The binder covers a largely hydrophobic stretch of its target, limonene 1,2-epoxide hydrolase from Actinomycetes. Helices on this surface display leucine, methionine and alanine, while neighbouring loops contribute prolines, a tryptophan and an arginine. The design is a 94-residue minibinder that meets them mainly with its first and fourth helices.

Target sequence: MSEDSTTIPASGSSIVTVQSFLDALTSGELDAATDLLTDDIAWHNTSLPTVRGRSRVRGMLHGMARPWVGFEVVTHHIATDGDVVLTERTDIFRLGPVEIGFWVCGTFHLRDGRIAVWDDHFSPGNMALGALRGLLHAVTGRRAVAA

Starting binder: MNKEEEKKEFKNIIDLLKDLSLALASDDEEKRDLRRLAKALRNNVDNEASKESIKEFKRAFNGYASKAGPDKGLILELVAAIFILFVIIMERMR

Predicted complex (target, then binder):
């Protein structure tokens, strides 16, 4: 792809890096995912303490990797402004037969081709609604999907 | 799912949330409060949302919540959601 200016469709090295990160999380390739982070990564989540440092983020992600837990990211839109990547997603936790989907807006700040800030924003209430939808889908056999 | 499968799934989710919350806890006092809260939530599952287990959960929840800052808001929301959802499920199975 040409390195030409802002007239090129939303495909660039920062978008590719963030999409590769999200794809690695979805595929359970957690070491591949954390290899895309800077050593001093800051991981922000709505109403949680910031997790700082690649080692701590890797530990948290591996701590979530139970045989009965799945995670999937469905990216709806992705765009870049220089080294900032903006995403609109549905994140889905699969907890045994229950799928919990919720809408997320996340921003990523890149430095030297790696993610230095991972800043996710979502509504705790939307997570609660996602849990209800997941229960209904487990009973009826339909997958949970955020609207 | 039947009742016993539901209880097993809820206990698994509670245990995961406990482990993650303890990893984010600021100090030993918070860890103790989180363990008490997780135990109360687990007991509510074991007792199928009895009046006594609901009361014990509310006591543990309020104890933790009264000390929690805004950076623990998601933990509170998830704990409340798990509790409420389980109570609703047990009510429908009665």

Each variant is compared with the parent sequence, meaning the best design up to that point. The structures and the changes in binding all come from computation, and none has been measured.

## Position 23

Will changing the binder's alanine 23 to methionine let it engage the target more strongly in the model?

Prediction: Yes, far more strongly. Ala23, in the first helix, only grazes the target's Arg56 and Met60, whereas methionine settles against target Gly59 and Met60. Glycine leaves open space on the side of a helix, and a long, flexible side chain probably helps fill it. Met23 joins the parent sequence.

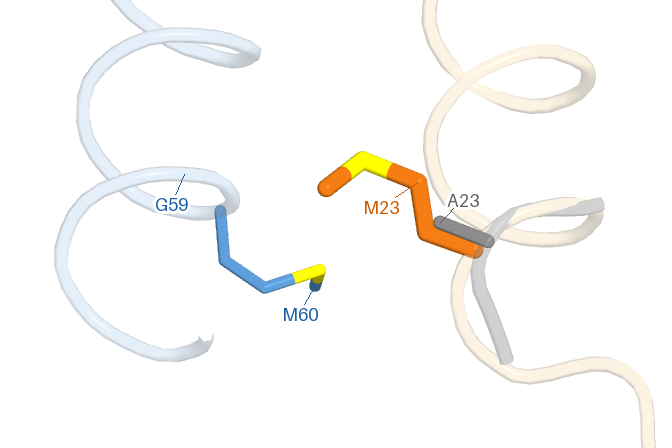
Alanine 23 to methionine, with the old side chain in gray, the new one in orange and target Gly59 and Met60 in blue. Dashes in these pictures mark polar contacts in a single prediction; the description keeps to bonds found in a majority of the models.

## Positions 10, 72 and 81

Would I regret ordering a variant that combines phenylalanine 10 to methionine, lysine 72 to methionine and alanine 81 to glycine?

Prediction: Not really; expected binding is about the same. In the first helix, Met10 only brushes target Leu135, where phenylalanine sits firmly. The binder's loop residue 72 still rests on target Pro49, and in the fourth helix Gly81 gives up a faint contact with target Ala128. Small effects could be cancelling out. The parent sequence stays.

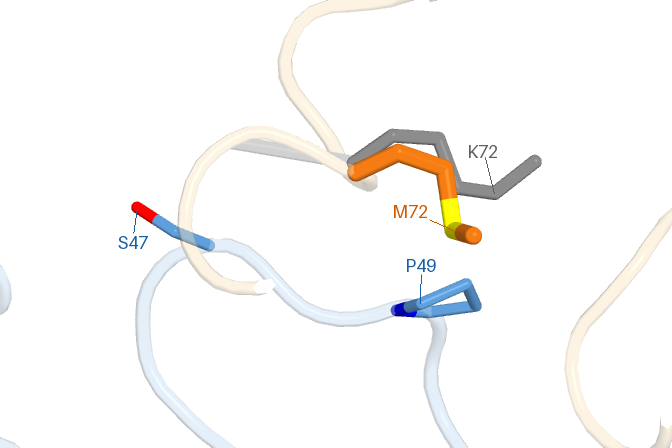
Lysine 72 to methionine, beside target Ser47 and Pro49.

## Position 71

True or false: aspartate 71 to isoleucine would boost the binder's predicted affinity.

Prediction: False; computed affinity falls sharply. Asp71, in the loop before the fourth helix, lies against target Pro49 and makes a backbone hydrogen bond with target Leu48. The variant cannot be placed reliably on the target, so its contacts are unknown. A branched, hydrophobic side chain may suit this loop's shape poorly.

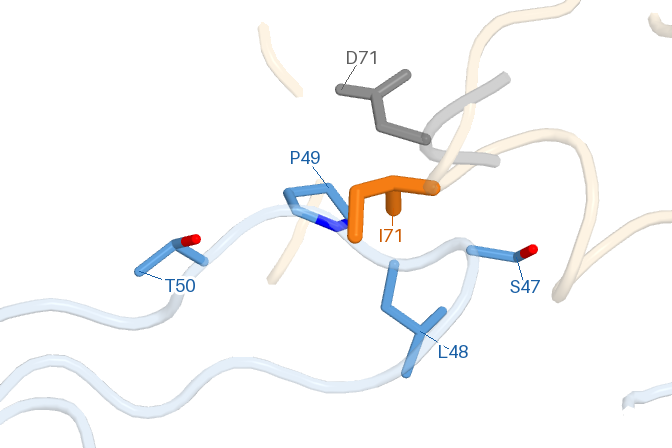
Aspartate 71 to isoleucine, overlaid on the parent's pose near target Ser47, Leu48, Pro49 and Thr50.

## Position 78

Is the leucine 78 to tyrosine variant worth synthesizing if my goal is tighter predicted binding?

Prediction: No, it is expected to bind far worse. Leu78, in the fourth helix, touches target Met127. Tyrosine keeps that contact and reaches target Ala131 too, but the binder's Leu24 parts from target Leu48. The larger ring and its hydroxyl may be awkward to fit on this nonpolar patch, despite the extra contact.

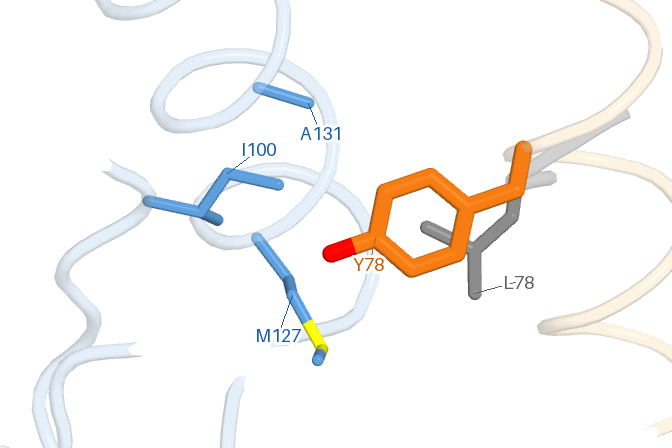
Leucine 78 to tyrosine, with target Ile100, Met127 and Ala131.

## Position 23 again

Does methionine 23 to valine help or hurt?

Prediction: It hurts. Valine still meets target Met60 but no longer covers Gly59. Both alanine and valine are shorter than methionine and both fare worse, which suggests that reach matters here. Met23 stays.

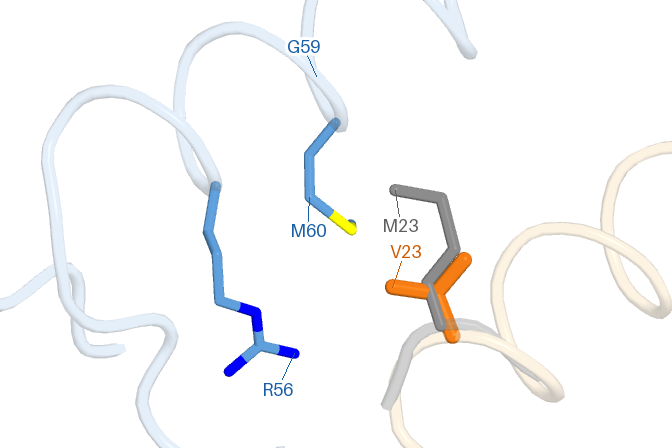
Methionine 23 to valine, facing target Arg56, Gly59 and Met60.

## Position 71 again

How does aspartate 71 to alanine alter the way the binder recognises the target?

Prediction: Recognition worsens. The backbone hydrogen bond to target Leu48 survives, but the contact with target Pro49 goes. The loss is milder than with isoleucine. Aspartate often stabilises turns and the starts of helices, a role neither replacement could easily take over, so Asp71 may shape the binder as well as touch the target.

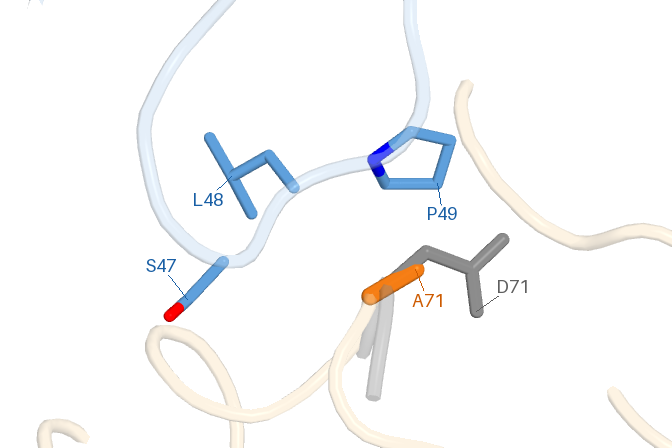
Aspartate 71 to alanine, next to target Ser47, Leu48 and Pro49.

## Position 77

Will glutamate 77 to alanine let the modelled binder engage the target more strongly?

Prediction: No, far less strongly. Glu77 leans from the fourth helix onto target Pro124. With alanine, the model finds no dependable arrangement for the complex. Shortening the side chain could cost that contact, but there is no trustworthy interface to check the idea against.

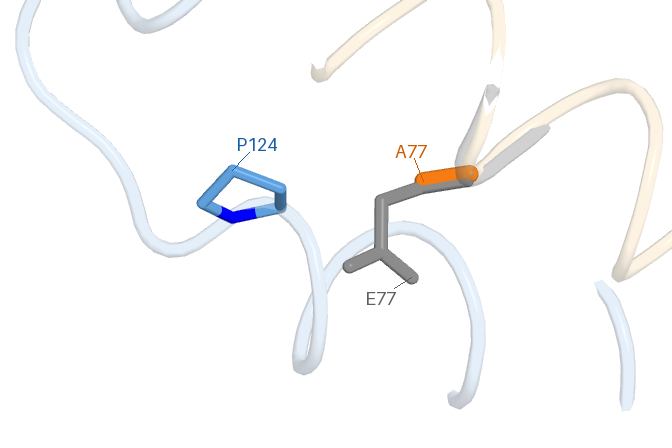
Glutamate 77 to alanine, superimposed on the parent's pose beside target Pro124.

## Position 24

Is leucine 24 to methionine something I'd regret ordering?

Prediction: Probably; computed binding gets worse. Either side chain reaches from the first helix to target Leu48, Pro49 and Met60. Elsewhere, target Leu132 trades the binder's Leu85 for its Ala81. These contacts don't explain the decline, though leucine's branched shape may simply fit better.

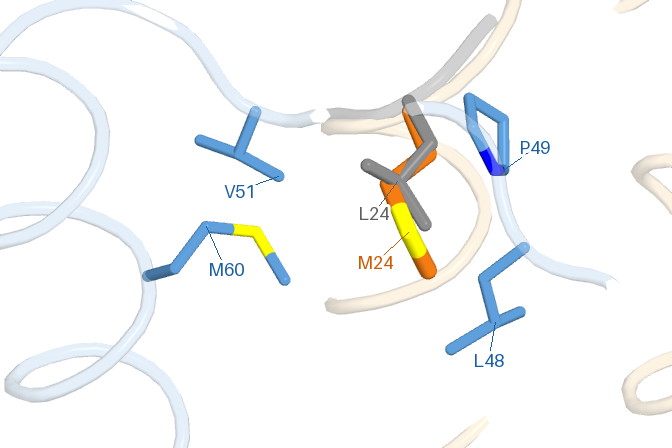
Leucine 24 to methionine, among target Leu48, Pro49, Val51 and Met60.

## Position 74

True or false: leucine 74 to serine would raise the binder's computed affinity.

Prediction: False; modelled affinity stays roughly level. Near the start of the fourth helix, serine gives up leucine's contacts with target Phe122, Pro124 and Met127. It keeps those with Ser47 and Leu48, including the backbone hydrogen bond to Ser47, and adds a hydrogen bond to the backbone of target Thr46. The binder's Met23 and Leu24 also lose some packing. The new bond may offset these losses, and the parent sequence keeps Leu74.

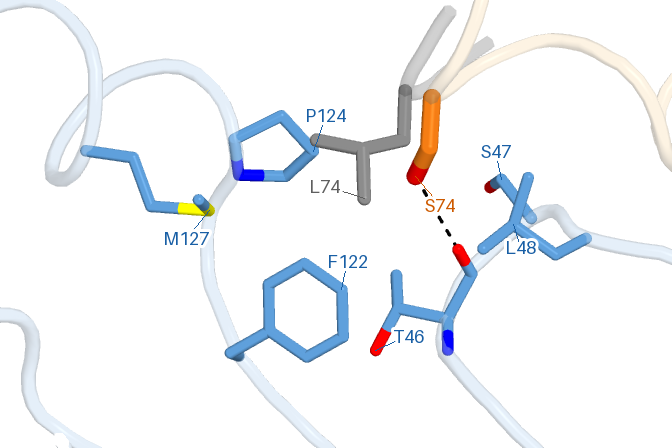
Leucine 74 to serine, with target Thr46, Ser47, Leu48, Phe122, Pro124 and Met127.

## Position 9

If I want tighter predicted binding, is the glutamate 9 to leucine variant worth making?

Prediction: Yes, likely worth it. Glu9, in the first helix, touches target Pro97, while leucine covers both Pro97 and Val98. An uncharged, greasy side chain plausibly suits these nonpolar neighbours better. The binder's Glu6 also picks up a contact with target Val139. Leu9 is carried forward.

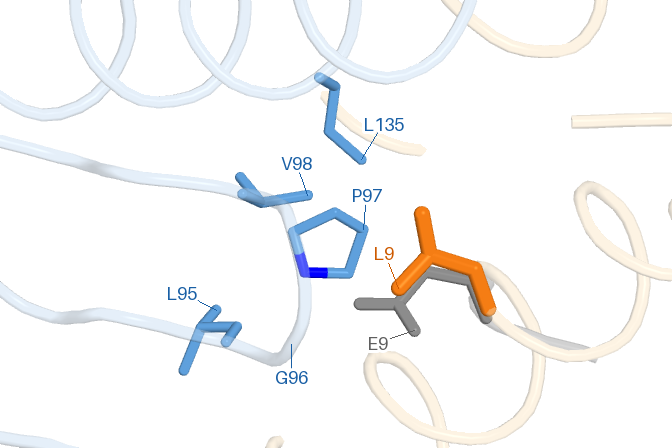
Glutamate 9 to leucine, near target Leu95, Pro97, Val98 and Leu135.

## Position 77 again

With Leu9 now in the parent sequence, does glutamate 77 to alanine help or hurt?

Prediction: Neither. Alanine only skims target Pro124 and Ala128, where glutamate makes a full contact with Pro124. The same mutation is very costly without Leu9, so the improved first helix may make the complex more forgiving. Glu77 remains in the parent sequence.

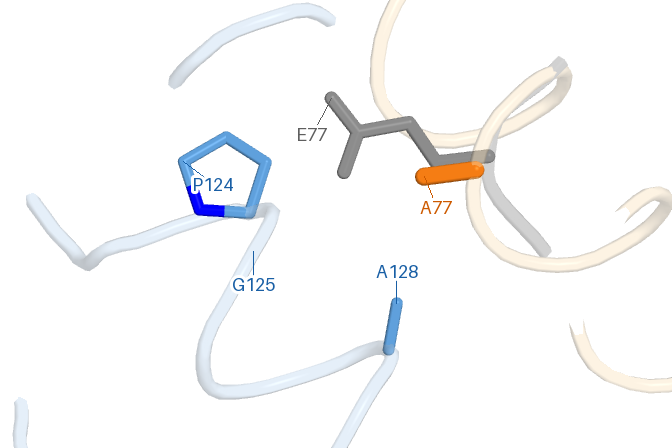
Glutamate 77 to alanine, opposite target Pro124, Gly125 and Ala128.

## Positions 20, 81 and 89

How do leucine 20 to arginine, alanine 81 to glutamate and isoleucine 89 to glycine together alter recognition of the target?

Prediction: Recognition worsens greatly. In the parent sequence, Leu20 in the first helix meets target Met64, while Ala81 and Ile89 in the fourth meet target Leu132 and Val139, respectively. The variant yields no credible bound structure. Two mutations put charges at hydrophobic contacts, and glycine removes a side chain and tends to loosen helices. Any or all could be responsible.

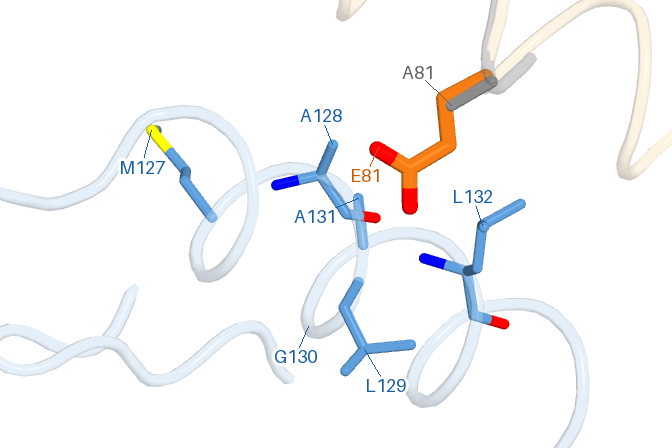
Alanine 81 to glutamate, laid over the parent's pose alongside target Met127 through Leu132.

## Position 13

Will isoleucine 13 to arginine give the binder a stronger predicted hold on the target?

Prediction: No, a much weaker one. Ile13, in the first helix, nestles against target Leu95 and Leu135. The arginine variant's placement is too uncertain to read contacts from, but burying a charge beside these leucines would probably be expensive.

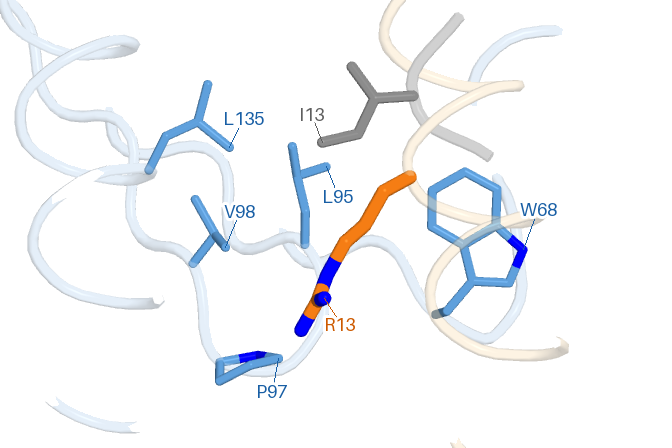
Isoleucine 13 to arginine, with target Trp68, Leu95, Pro97, Val98 and Leu135.

## Positions 6, 77 and 85

Would I regret ordering glutamate 6 to threonine, glutamate 77 to methionine and leucine 85 to methionine in one variant?

Prediction: No, it improves modelled binding. In the first helix, Thr6 loses glutamate's salt bridge to target Arg143 and most of its contact with Val139. In the fourth, Met77 spans target Pro124 and now Ala128, while Met85 keeps leucine's partners, target Leu132, Leu135 and Leu136. The binder's Met1 also gains a backbone hydrogen bond with target Val139, and its Ile13 reaches target Trp68.

Broader nonpolar contact at position 77 may contribute, but no single mutation can take the credit. All three enter the parent sequence.

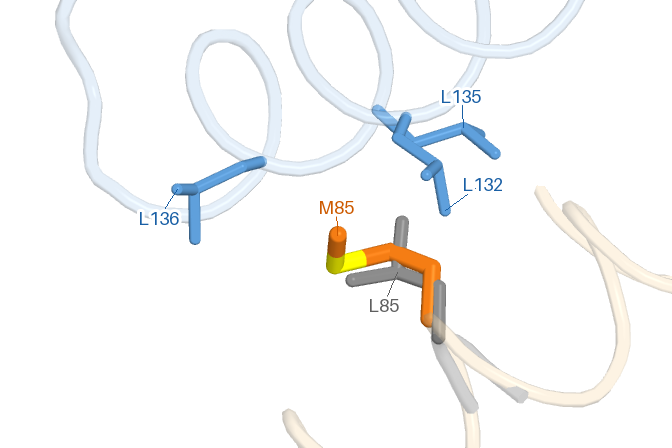
Leucine 85 to methionine, against target Leu132, Leu135 and Leu136.

## Position 85

True or false: methionine 85 to serine would boost the binder's expected affinity.

Prediction: True, computed affinity goes up. Serine lets go of target Leu132 but stays against Leu135 and Leu136, and the binder's Ile88 and Ile89 both gain contact with target Leu136. A smaller side chain may let this end of the fourth helix sit closer, so that its neighbours do the packing. Ser85 is kept.

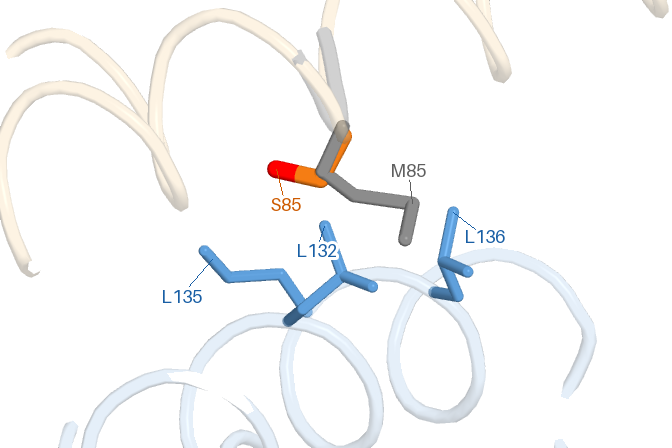
Methionine 85 to serine, facing target Leu132, Leu135 and Leu136.

## Position 41

Is the leucine 41 to phenylalanine variant worth synthesizing for tighter predicted binding?

Prediction: Probably not; modelled binding looks unchanged. Position 41 lies in the binder's second helix, and neither side chain makes lasting contact with the target. Some contacts shift elsewhere, with the binder's Leu20 gaining target Met60 and its Ser85 losing target Leu136, for example, but with no clear net effect. Leu41 stays.

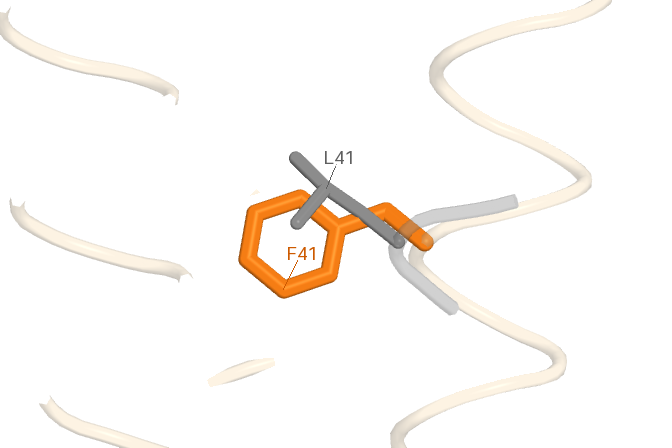
Leucine 41 to phenylalanine, with no target residue near enough to draw.

## What this target wants

The best design overall carries glutamate 6 to threonine, glutamate 9 to leucine, alanine 23 to methionine, glutamate 77 to methionine and leucine 85 to serine. It is predicted to bind far better than the start, and its interface is modelled with confidence.

Final binder: MNKEETKKLFKNIIDLLKDLSLMLASDDEEKRDLRRLAKALRNNVDNEASKESIKEFKRAFNGYASKAGPDKGLILMLVAAIFISFVIIMERMR

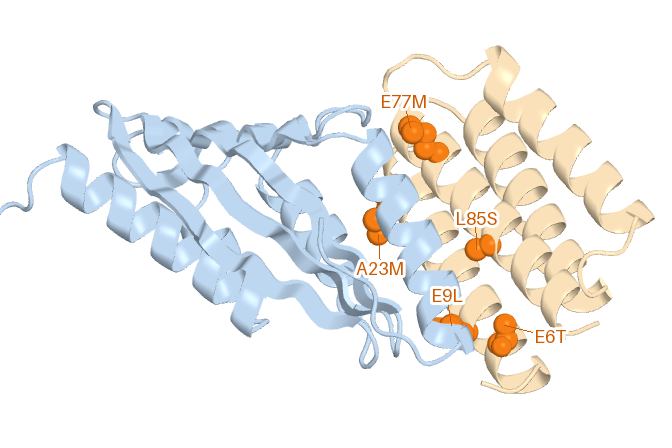
The final complex, with the target in pale blue, the binder in pale orange and side chains that differ from the start as orange spheres.

The predictions favor a mostly hydrophobic face on the binder's first helix. Leu9 covers target Pro97 and Val98, Ile13 meets target Trp68 and Leu95, and Leu20 lies on target Gly63 and Met64. Position 23 does best with methionine, long enough to reach target Gly59, while position 24 prefers leucine to methionine. The binder's Asp19 adds a salt bridge to target Arg66, though no variant tests its value.

In the loop before the fourth helix, the predictions favor aspartate at position 71, followed by backbone hydrogen bonds from the binder's Gly73 and Leu74 to target Ser47. Position 74 accepts either leucine or serine. Further along, the best design sets Met77 on target Pro124 and Ala128, keeps leucine at 78, and pairs a small residue at 85 with hydrophobic Ile88 and Ile89 against target Leu136.

The modelled results argue against arginine at 13, tyrosine at 78, isoleucine or alanine at 71, and the combination of charges at 20 and 81 with glycine at 89. Alanine at 77 is a risk that depends on the rest of the sequence. Overall, they favor side chains sized to the space available, long at 23 and small at 85.